Designing a nanobody against a bacterial HPr domain

A phenylalanine sits among isoleucines and a methionine in a hydrophobic patch on the target, a bacterial HPr domain-containing protein.

Target sequence: MKTVTVKLNTIDAVKNFVNIVSKYPFDIDLTSGRYVVDAKSIMGIFSLDLSKPIKVEIHSDNCDDLLKELEPFMEK

Starting nanobody: EVQLVESGGGLVQPGRSLTLSCAASGSITDDDLMGWYRQAPGKQRELVAAIYEGDTTYADSVKGRFTISRDNAKNSIYLQMNSLRPEDTALYYCARPDEYDLSKWYWGQGTQVTVSS

Predicted starting complex, target first:
């Protein structure tokens, strides 16, 4: 399992993020505080507090392509 | 700038139905996230239902009873509320975020729904 932090502060960012993660067969979860939602569910993402950075939990050890595509969203 | 105007609230008996409407002053499209929120006295505002493109979501407390819908030609969203309960009593708001800043929200003035015998 890999974990990264992203910032999803626009509707276009959320839309692009969901399009990216939906291409991958493994489970991807988003965590904000005590809330966990499926990263592939756009309405689940909109239910989170998106003013804060969001933790992405990638349930695969083979996710380098995903991590590369997520770089524009990553918070440093 | 988008203005949002809610209507359709009122006093109803438990078990009855109401339909809320929200008219937007500007164009709305499937790319607009929109939703209904409610605030009961002394409580925080909570999400009731939201719609984005063809996807919807509902608070657990209203699933199966409430339905959100959108009519882009009328620049409106609706909330069909069936099987109303006293705990649904609240001021109901139509809302949408700014598409470029999801921390910024536009709110209507609200429409009161009161469910009481």
């Amino acid at each position: 399992m890999k974990t990264v932090t992203v910032k999803l502060n626009t509707i276009d960012a959320v839309k692009n993020f969901v399009n990216i993660v939906s291409k991958y067969p493994f489970d991807i979860d988003l965590t904000s505080g005590r809330y966990v939602v499926d990263a592939k569910s756009i309405m689940g993402i909109f239910s989170l507090d998106l003013s804060k950075p969001i933790k992405v939990e990638i349930h695969s050890d083979n996710c380098d392509d995903l991590l590369k595509e997520l770089e524009p969203f990553m918070e440093k | 700038e988008v203005q949002l105007v809610e209507s359709g609230g009122g006093l109803v008996q438990p078990g009855r139905s109401l339909t809320l409407s929200c008219a937007a002053s500007g164009s709305i499209t499937d790319d607009d996230l929109m939703g209904w929120y409610r605030q009961a006295p002394g409580k925080q505002r909570e999400l009731v239902a939201a719609i984005y493109e063809g996807d919807t979501t509902y608070a657990d407390s209203v699933k199966g009873r409430f339905t959100i819908s959108r009519d882009n030609a009328k620049n409106s969203i609706y909330l069909q509320m069936n099987s109303l309960r006293p705990e649904d009593t609240a001021l109901y708001y139509c809302a949408r975020p700014d598409e470029y800043d999801l921390s910024k929200w536009y709110w209507g003035q609200g429409t009161q729904v009161t469910v009481s015998s």

All structures here are computed, and each effect is judged from the predicted interface rather than measured. Residues are numbered sequentially along each chain, not by an antibody scheme.

The target's patch comprises Phe46, Ile11, Ile42 and Met43, all on helices, with charged Asp12 and Lys15 nearby. From the binder's CDR2, Tyr52 lies against all four hydrophobic residues and Thr57 against Met43, while Leu33 of CDR1 meets Phe46. CDR3 reaches Ile11 and the target's loop residues Asn9, Thr10, Leu50 and Ser51. Every substitution is in the binder, and each mutant is made from and compared with the incumbent, the best design so far.

1. E53Q, P97I and D101S together are expected to hurt. The mutant has no reliable pose, so only the old contacts offer clues. Glu53 in CDR2 forms a salt bridge with target Lys15, which neutral glutamine cannot keep. Pro97 and Asp101 only graze the target, though they may shape CDR3.

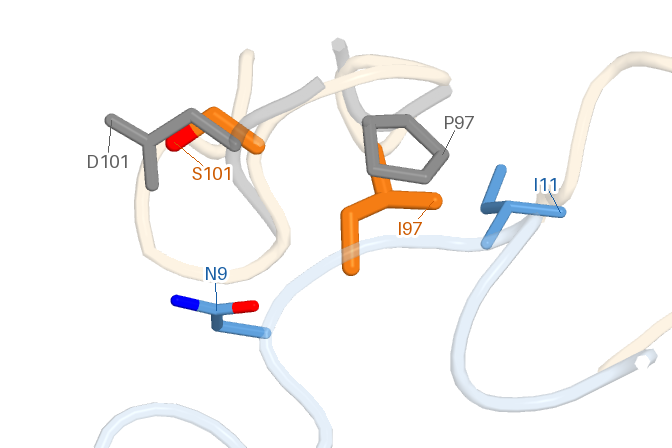
P97I and D101S beside target Asn9 and Ile11, with old side chains gray, new ones orange and target residues blue. These views use one predicted model apiece and draw its polar contacts as dashes; some don't hold up in repeat predictions, and the text doesn't count them.

2. Pairing Y52M with T56F is also expected to hurt, and leaves the binder's placement uncertain. Flexible methionine may cover the hydrophobic patch less well than the flat ring of Tyr52. Phenylalanine also adds bulk where Thr56 just brushes target Met43.

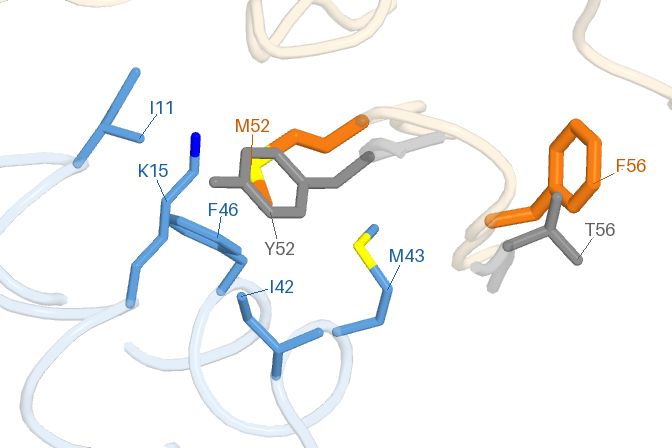
Y52M and T56F with target Ile11, Lys15, Ile42, Met43 and Phe46.

3. The mutant carrying E53Y and P97L is expected to fare worse. No dependable pose emerges. Like mutant 1, it removes both an acid facing target Lys15 and the proline near target Ile11, so the two effects cannot be separated.

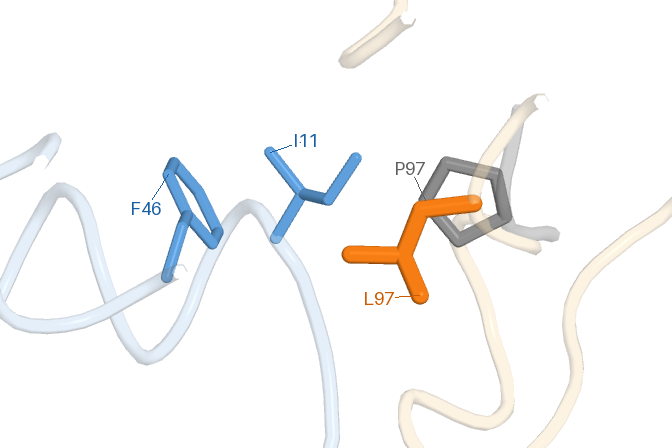
P97L near target Ile11 and Phe46.

4. D55Y with S103A is expected to make little difference, and the incumbent stays. Tyr55 rests on target Ile42 and Met43 as aspartate does, and Ala103 keeps the contact with target Ser51. Elsewhere, binder Glu53 loses its salt bridge and Glu99 approaches the like charge of target Asp12, which may offset any benefit from the ring.

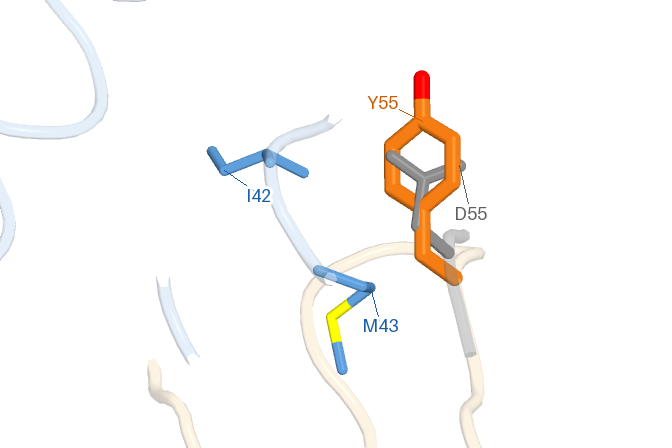
D55Y against target Ile42 and Met43.

5. T29S and D55R should neither help nor hurt, and are not kept. Position 29 in CDR1 has no lasting target contact either way. Arg55 still lies on target Ile42 and Met43, suggesting that this position tolerates either charge, although binder Asp31 loses its bridge to target Lys15.

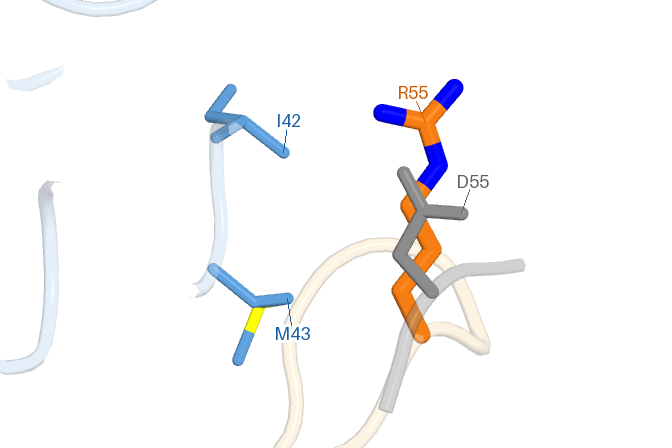
D55R against target Ile42 and Met43.

6. Combining L33T, D101E and L102E is expected to hurt. The complex cannot be modelled with confidence. In the incumbent, Leu102 makes a backbone hydrogen bond with target Asn9 and nestles against Asn9, Thr10, Ile11 and Leu50. A carboxylate probably suits that partly hydrophobic spot poorly, and threonine at 33 offers target Phe46 less nonpolar surface.

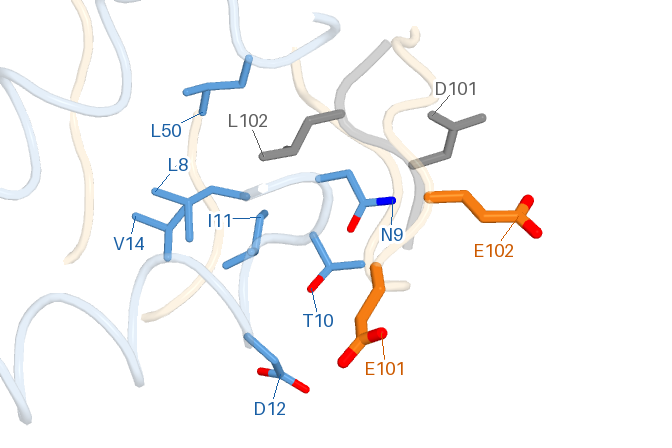
L102E and D101E laid onto the earlier design's pose, near target Asn9, Thr10, Ile11 and Leu50.

7. For E99I with Y100S, the expected effect is neutral, so neither carries forward. Ile99 retains the packing and the backbone hydrogen bond with target Ile11, a bond that needs no particular side chain. Ser100, like tyrosine, only skims target Asn9 and Thr10. Binder Tyr52 gains contact with target Lys15, without evident benefit.

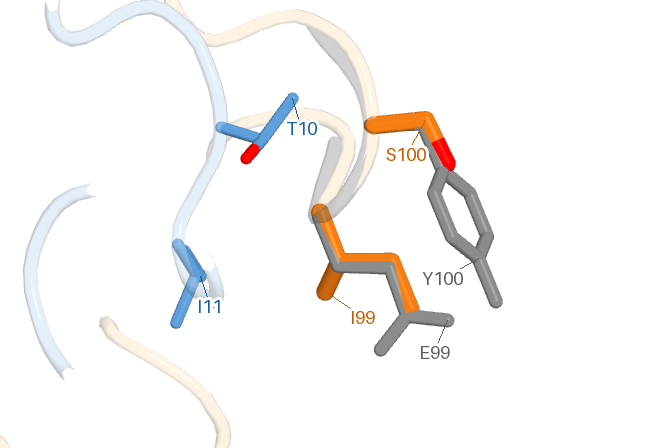
E99I and Y100S beside target Thr10 and Ile11.

8. D31N, A50T and L102M are expected to hurt as a set, and give no trustworthy pose. Asparagine lacks the charge that pairs Asp31 with target Lys15, threonine enlarges a residue at the edge of target Met43, and methionine replaces the branched shape of Leu102. Any of these could be responsible.

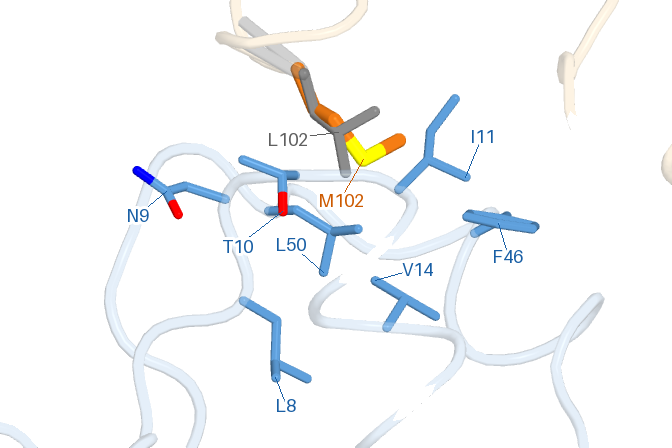
L102M among target Asn9, Thr10, Ile11, Phe46 and Leu50.

9. With D31E, Y52Q and T56Y, the design is expected to suffer. Its placement is unresolved. Position 31 stays acidic, so suspicion falls more on polar glutamine replacing the ring over the hydrophobic patch, or on the added bulk at 56.

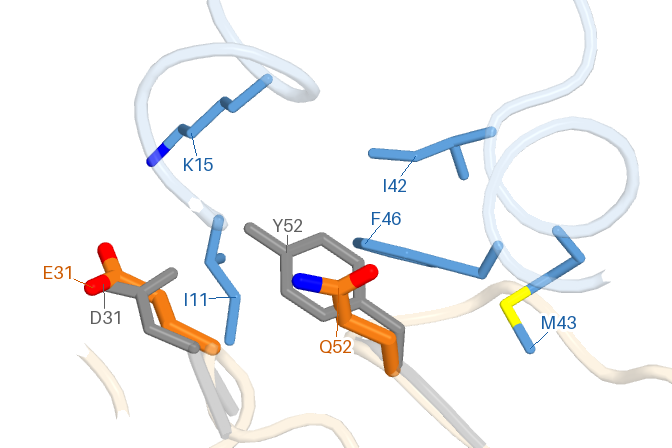
Y52Q and D31E laid onto the earlier design's pose, with target Ile11, Lys15, Ile42, Met43 and Phe46.

10. The substitutions Y52W, T56E and Y100F are expected to hurt. No convincing pose is found, even though position 52 remains aromatic. Tryptophan may be too large for the space tyrosine fills, but the new acid near target Met43 and the change at 100 cloud that inference.

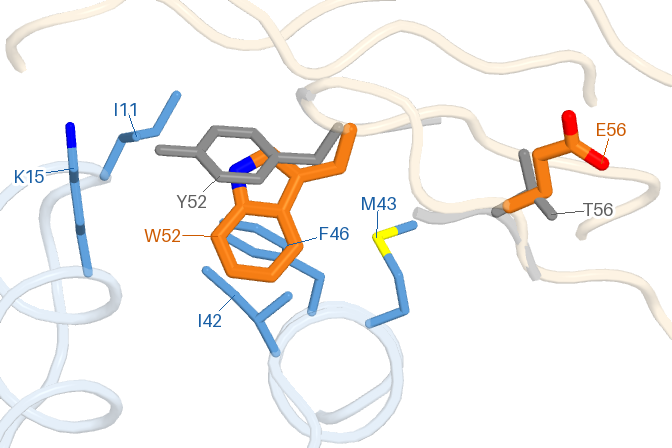
Y52W and T56E laid onto the earlier design's pose, with target Ile11, Lys15, Ile42, Met43 and Phe46.

11. T56A plus L102Y is likewise expected to hurt, with no settled binding geometry. Thr56 makes little contact, so the likelier cause is a long, flat tyrosine fitting badly where leucine meets target Ile11 and Leu50.

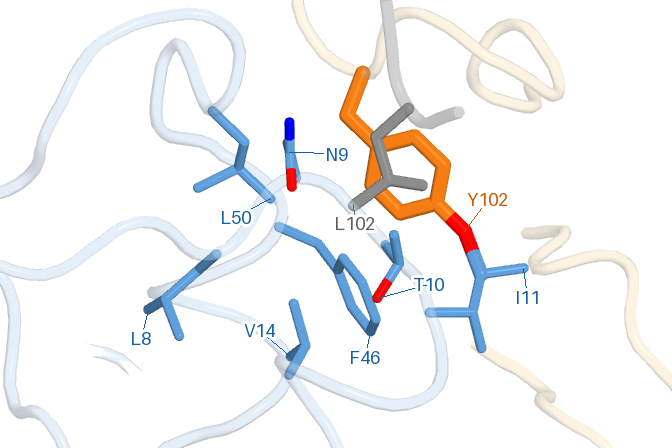
L102Y among target Asn9, Thr10, Ile11, Phe46 and Leu50.

12. Y52F with P97A is expected to help greatly, and this mutant becomes the incumbent. Phe52 keeps target Ile11, Ile42 and Phe46, gives up Met43 and gains Lys15. Ala97 loses proline's faint contact with Ile11, while binder Leu102 now reaches Phe46 too. Dropping the hydroxyl plausibly suits the nonpolar patch, and removing proline may let CDR3 settle differently. This mutant alone cannot divide the credit.

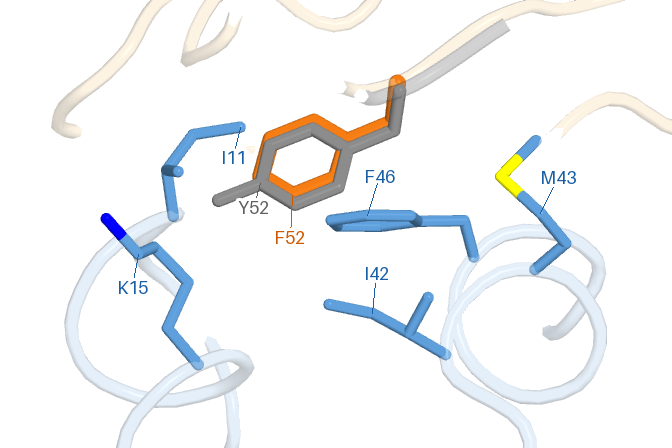
Y52F with target Ile11, Lys15, Ile42, Met43 and Phe46.

13. Y100R, L102I and S103F are expected to hurt badly. The binder no longer has a credible pose. Isoleucine branches closer to the backbone than leucine and may disturb the fit against target Ile11, Phe46 and Leu50. Phenylalanine at 103 could also crowd target Ser51, while Arg100 adds charge at the periphery.

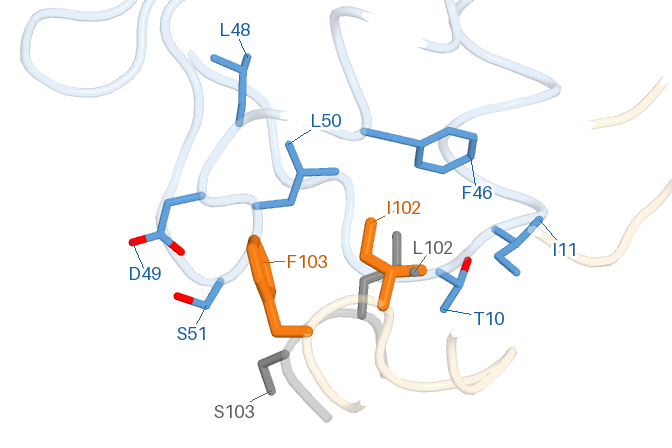
L102I and S103F near target Thr10, Ile11, Phe46, Leu50 and Ser51.

14. Taken together, E99A, Y100R and S103R are expected to hurt. Ala99 preserves the hydrogen bond and packing with target Ile11, position 100 stays marginal, and Arg103 makes fuller contact with target Ser51 than serine does. These contacts do not explain the loss.

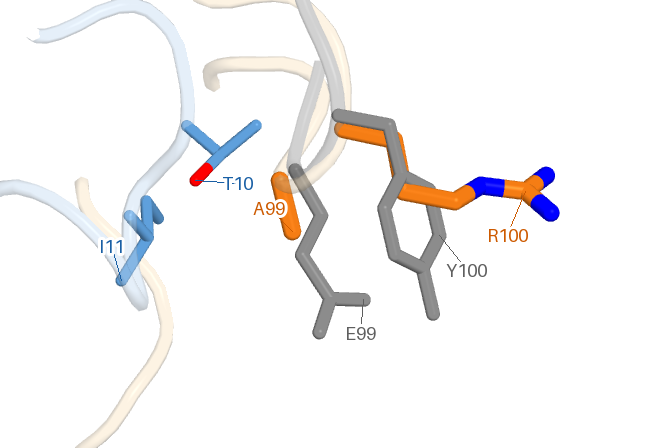
E99A and Y100R beside target Thr10 and Ile11.

15. D101N with L102V is expected to set the design back. Val102 holds the backbone bond to target Asn9 but no longer reaches Phe46, probably because it is a carbon shorter. Position 101 still only grazes Asn9. A new hydrogen bond from binder Ser103 to the backbone of target Ser51 apparently does not compensate.

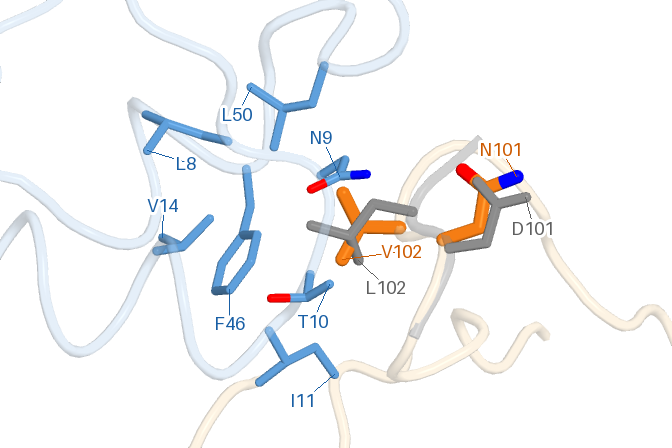
L102V and D101N with target Asn9, Thr10, Ile11, Phe46 and Leu50.

16. Introducing F52Y and E99I is expected to hurt. Tyr52 keeps target Ile11, Ile42 and Phe46 but loses Lys15, while Ile99 makes the same contacts as glutamate. Since E99I is tolerated in mutant 7, the restored hydroxyl is the likelier cause.

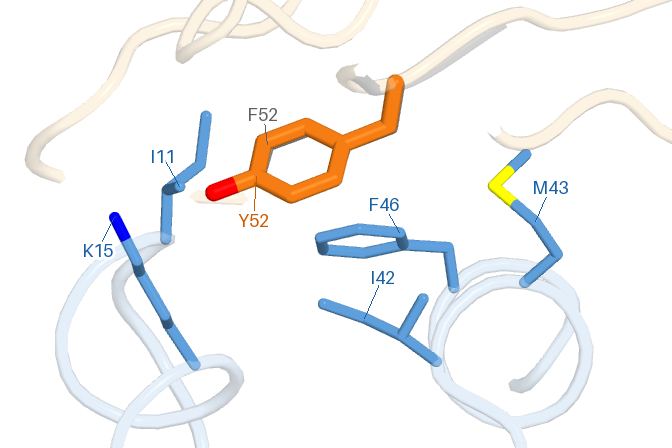
F52Y with target Ile11, Lys15, Ile42, Met43 and Phe46.

17. D55Y, E99R and K104H together are expected to help, and all three pass into the new incumbent. Arg99 keeps both interactions with target Ile11 and adds a salt bridge to Asp12, replacing a like charge with an opposite one. Tyr55 covers target Ile42 and Met43 as aspartate does, and neither residue at 104 makes a stable contact. The bridge is the most plausible gain, though it is not tested alone.

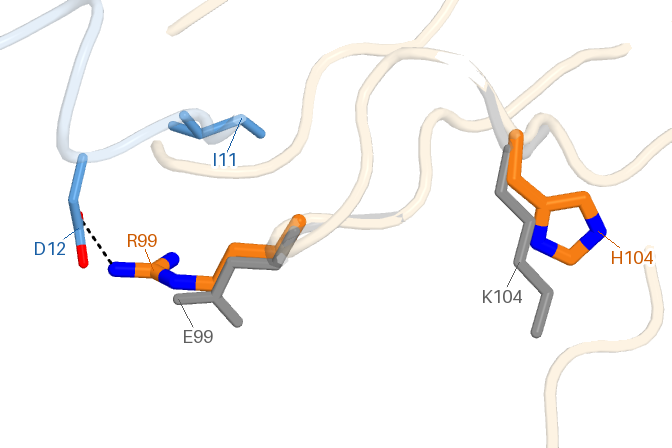
E99R and K104H with target Ile11 and Asp12.

18. The pair Y55S and R99Y is expected to hurt. Small Ser55 retains target Met43 but loses Ile42. Tyr99 keeps its hold on target Ile11 and lies against Asp12, but cannot form a salt bridge. Both losses may contribute.

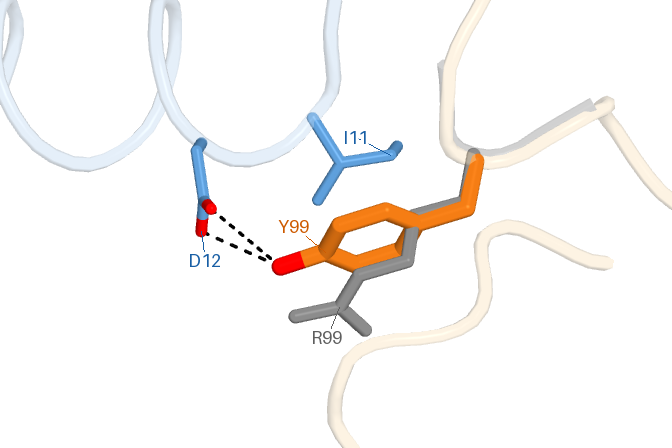
R99Y beside target Ile11 and Asp12.

19. F52Y combined with R99E is expected to hurt. Tyr52 again loses contact with target Lys15, and Glu99 gives up the bridge to target Asp12 while keeping its backbone bond. This agrees with the readings of mutants 16 and 17.

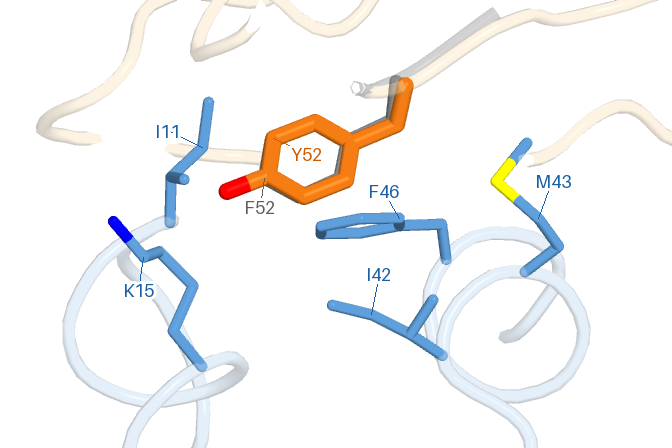
F52Y among target Ile11, Lys15, Ile42, Met43 and Phe46.

The best design overall is mutant 17, which carries Y52F, D55Y, P97A, E99R and K104H. It is predicted to be far better than the start, and its interface is modelled with moderate confidence.

Final nanobody: EVQLVESGGGLVQPGRSLTLSCAASGSITDDDLMGWYRQAPGKQRELVAAIFEGYTTYADSVKGRFTISRDNAKNSIYLQMNSLRPEDTALYYCARADRYDLSHWYWGQGTQVTVSS

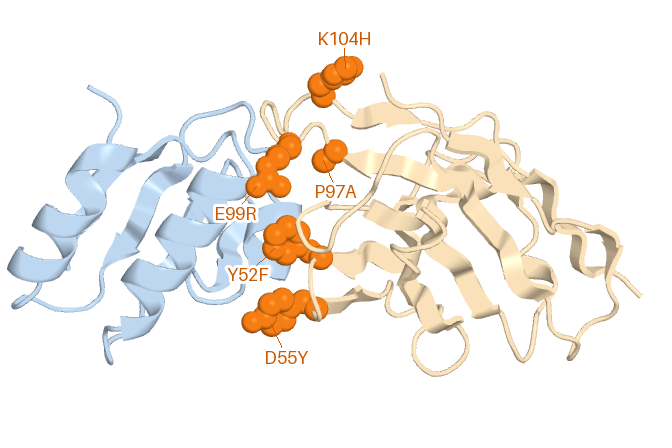
The final complex, with the target pale blue, the binder pale orange and side chains that differ from the start as orange spheres.

Against this target, the predictions favor two hydrophobic anchors. Phenylalanine at binder position 52 covers target Ile11, Lys15, Ile42 and Phe46, and leucine at 102 spans Ile11, Phe46 and Leu50. Binder Leu33 and Thr57 add packing, and the backbones of 99 and 102 hydrogen-bond to target Ile11 and Asn9. Alanine at 97 accompanies this arrangement, though its own share is unknown.

Around the anchors, the predictions favor complementary charges: arginine at 99 for target Asp12, and acids at 31 and 53 for target Lys15. Position 55 is more permissive, accepting aspartate, arginine or tyrosine, each of which reaches target Ile42 and Met43. The changes to avoid are replacing Leu102, even conservatively, making 52 larger, more polar or nonaromatic, and removing the charge partners of Asp12 and Lys15. Because every mutant combines substitutions, each of these preferences remains an inference.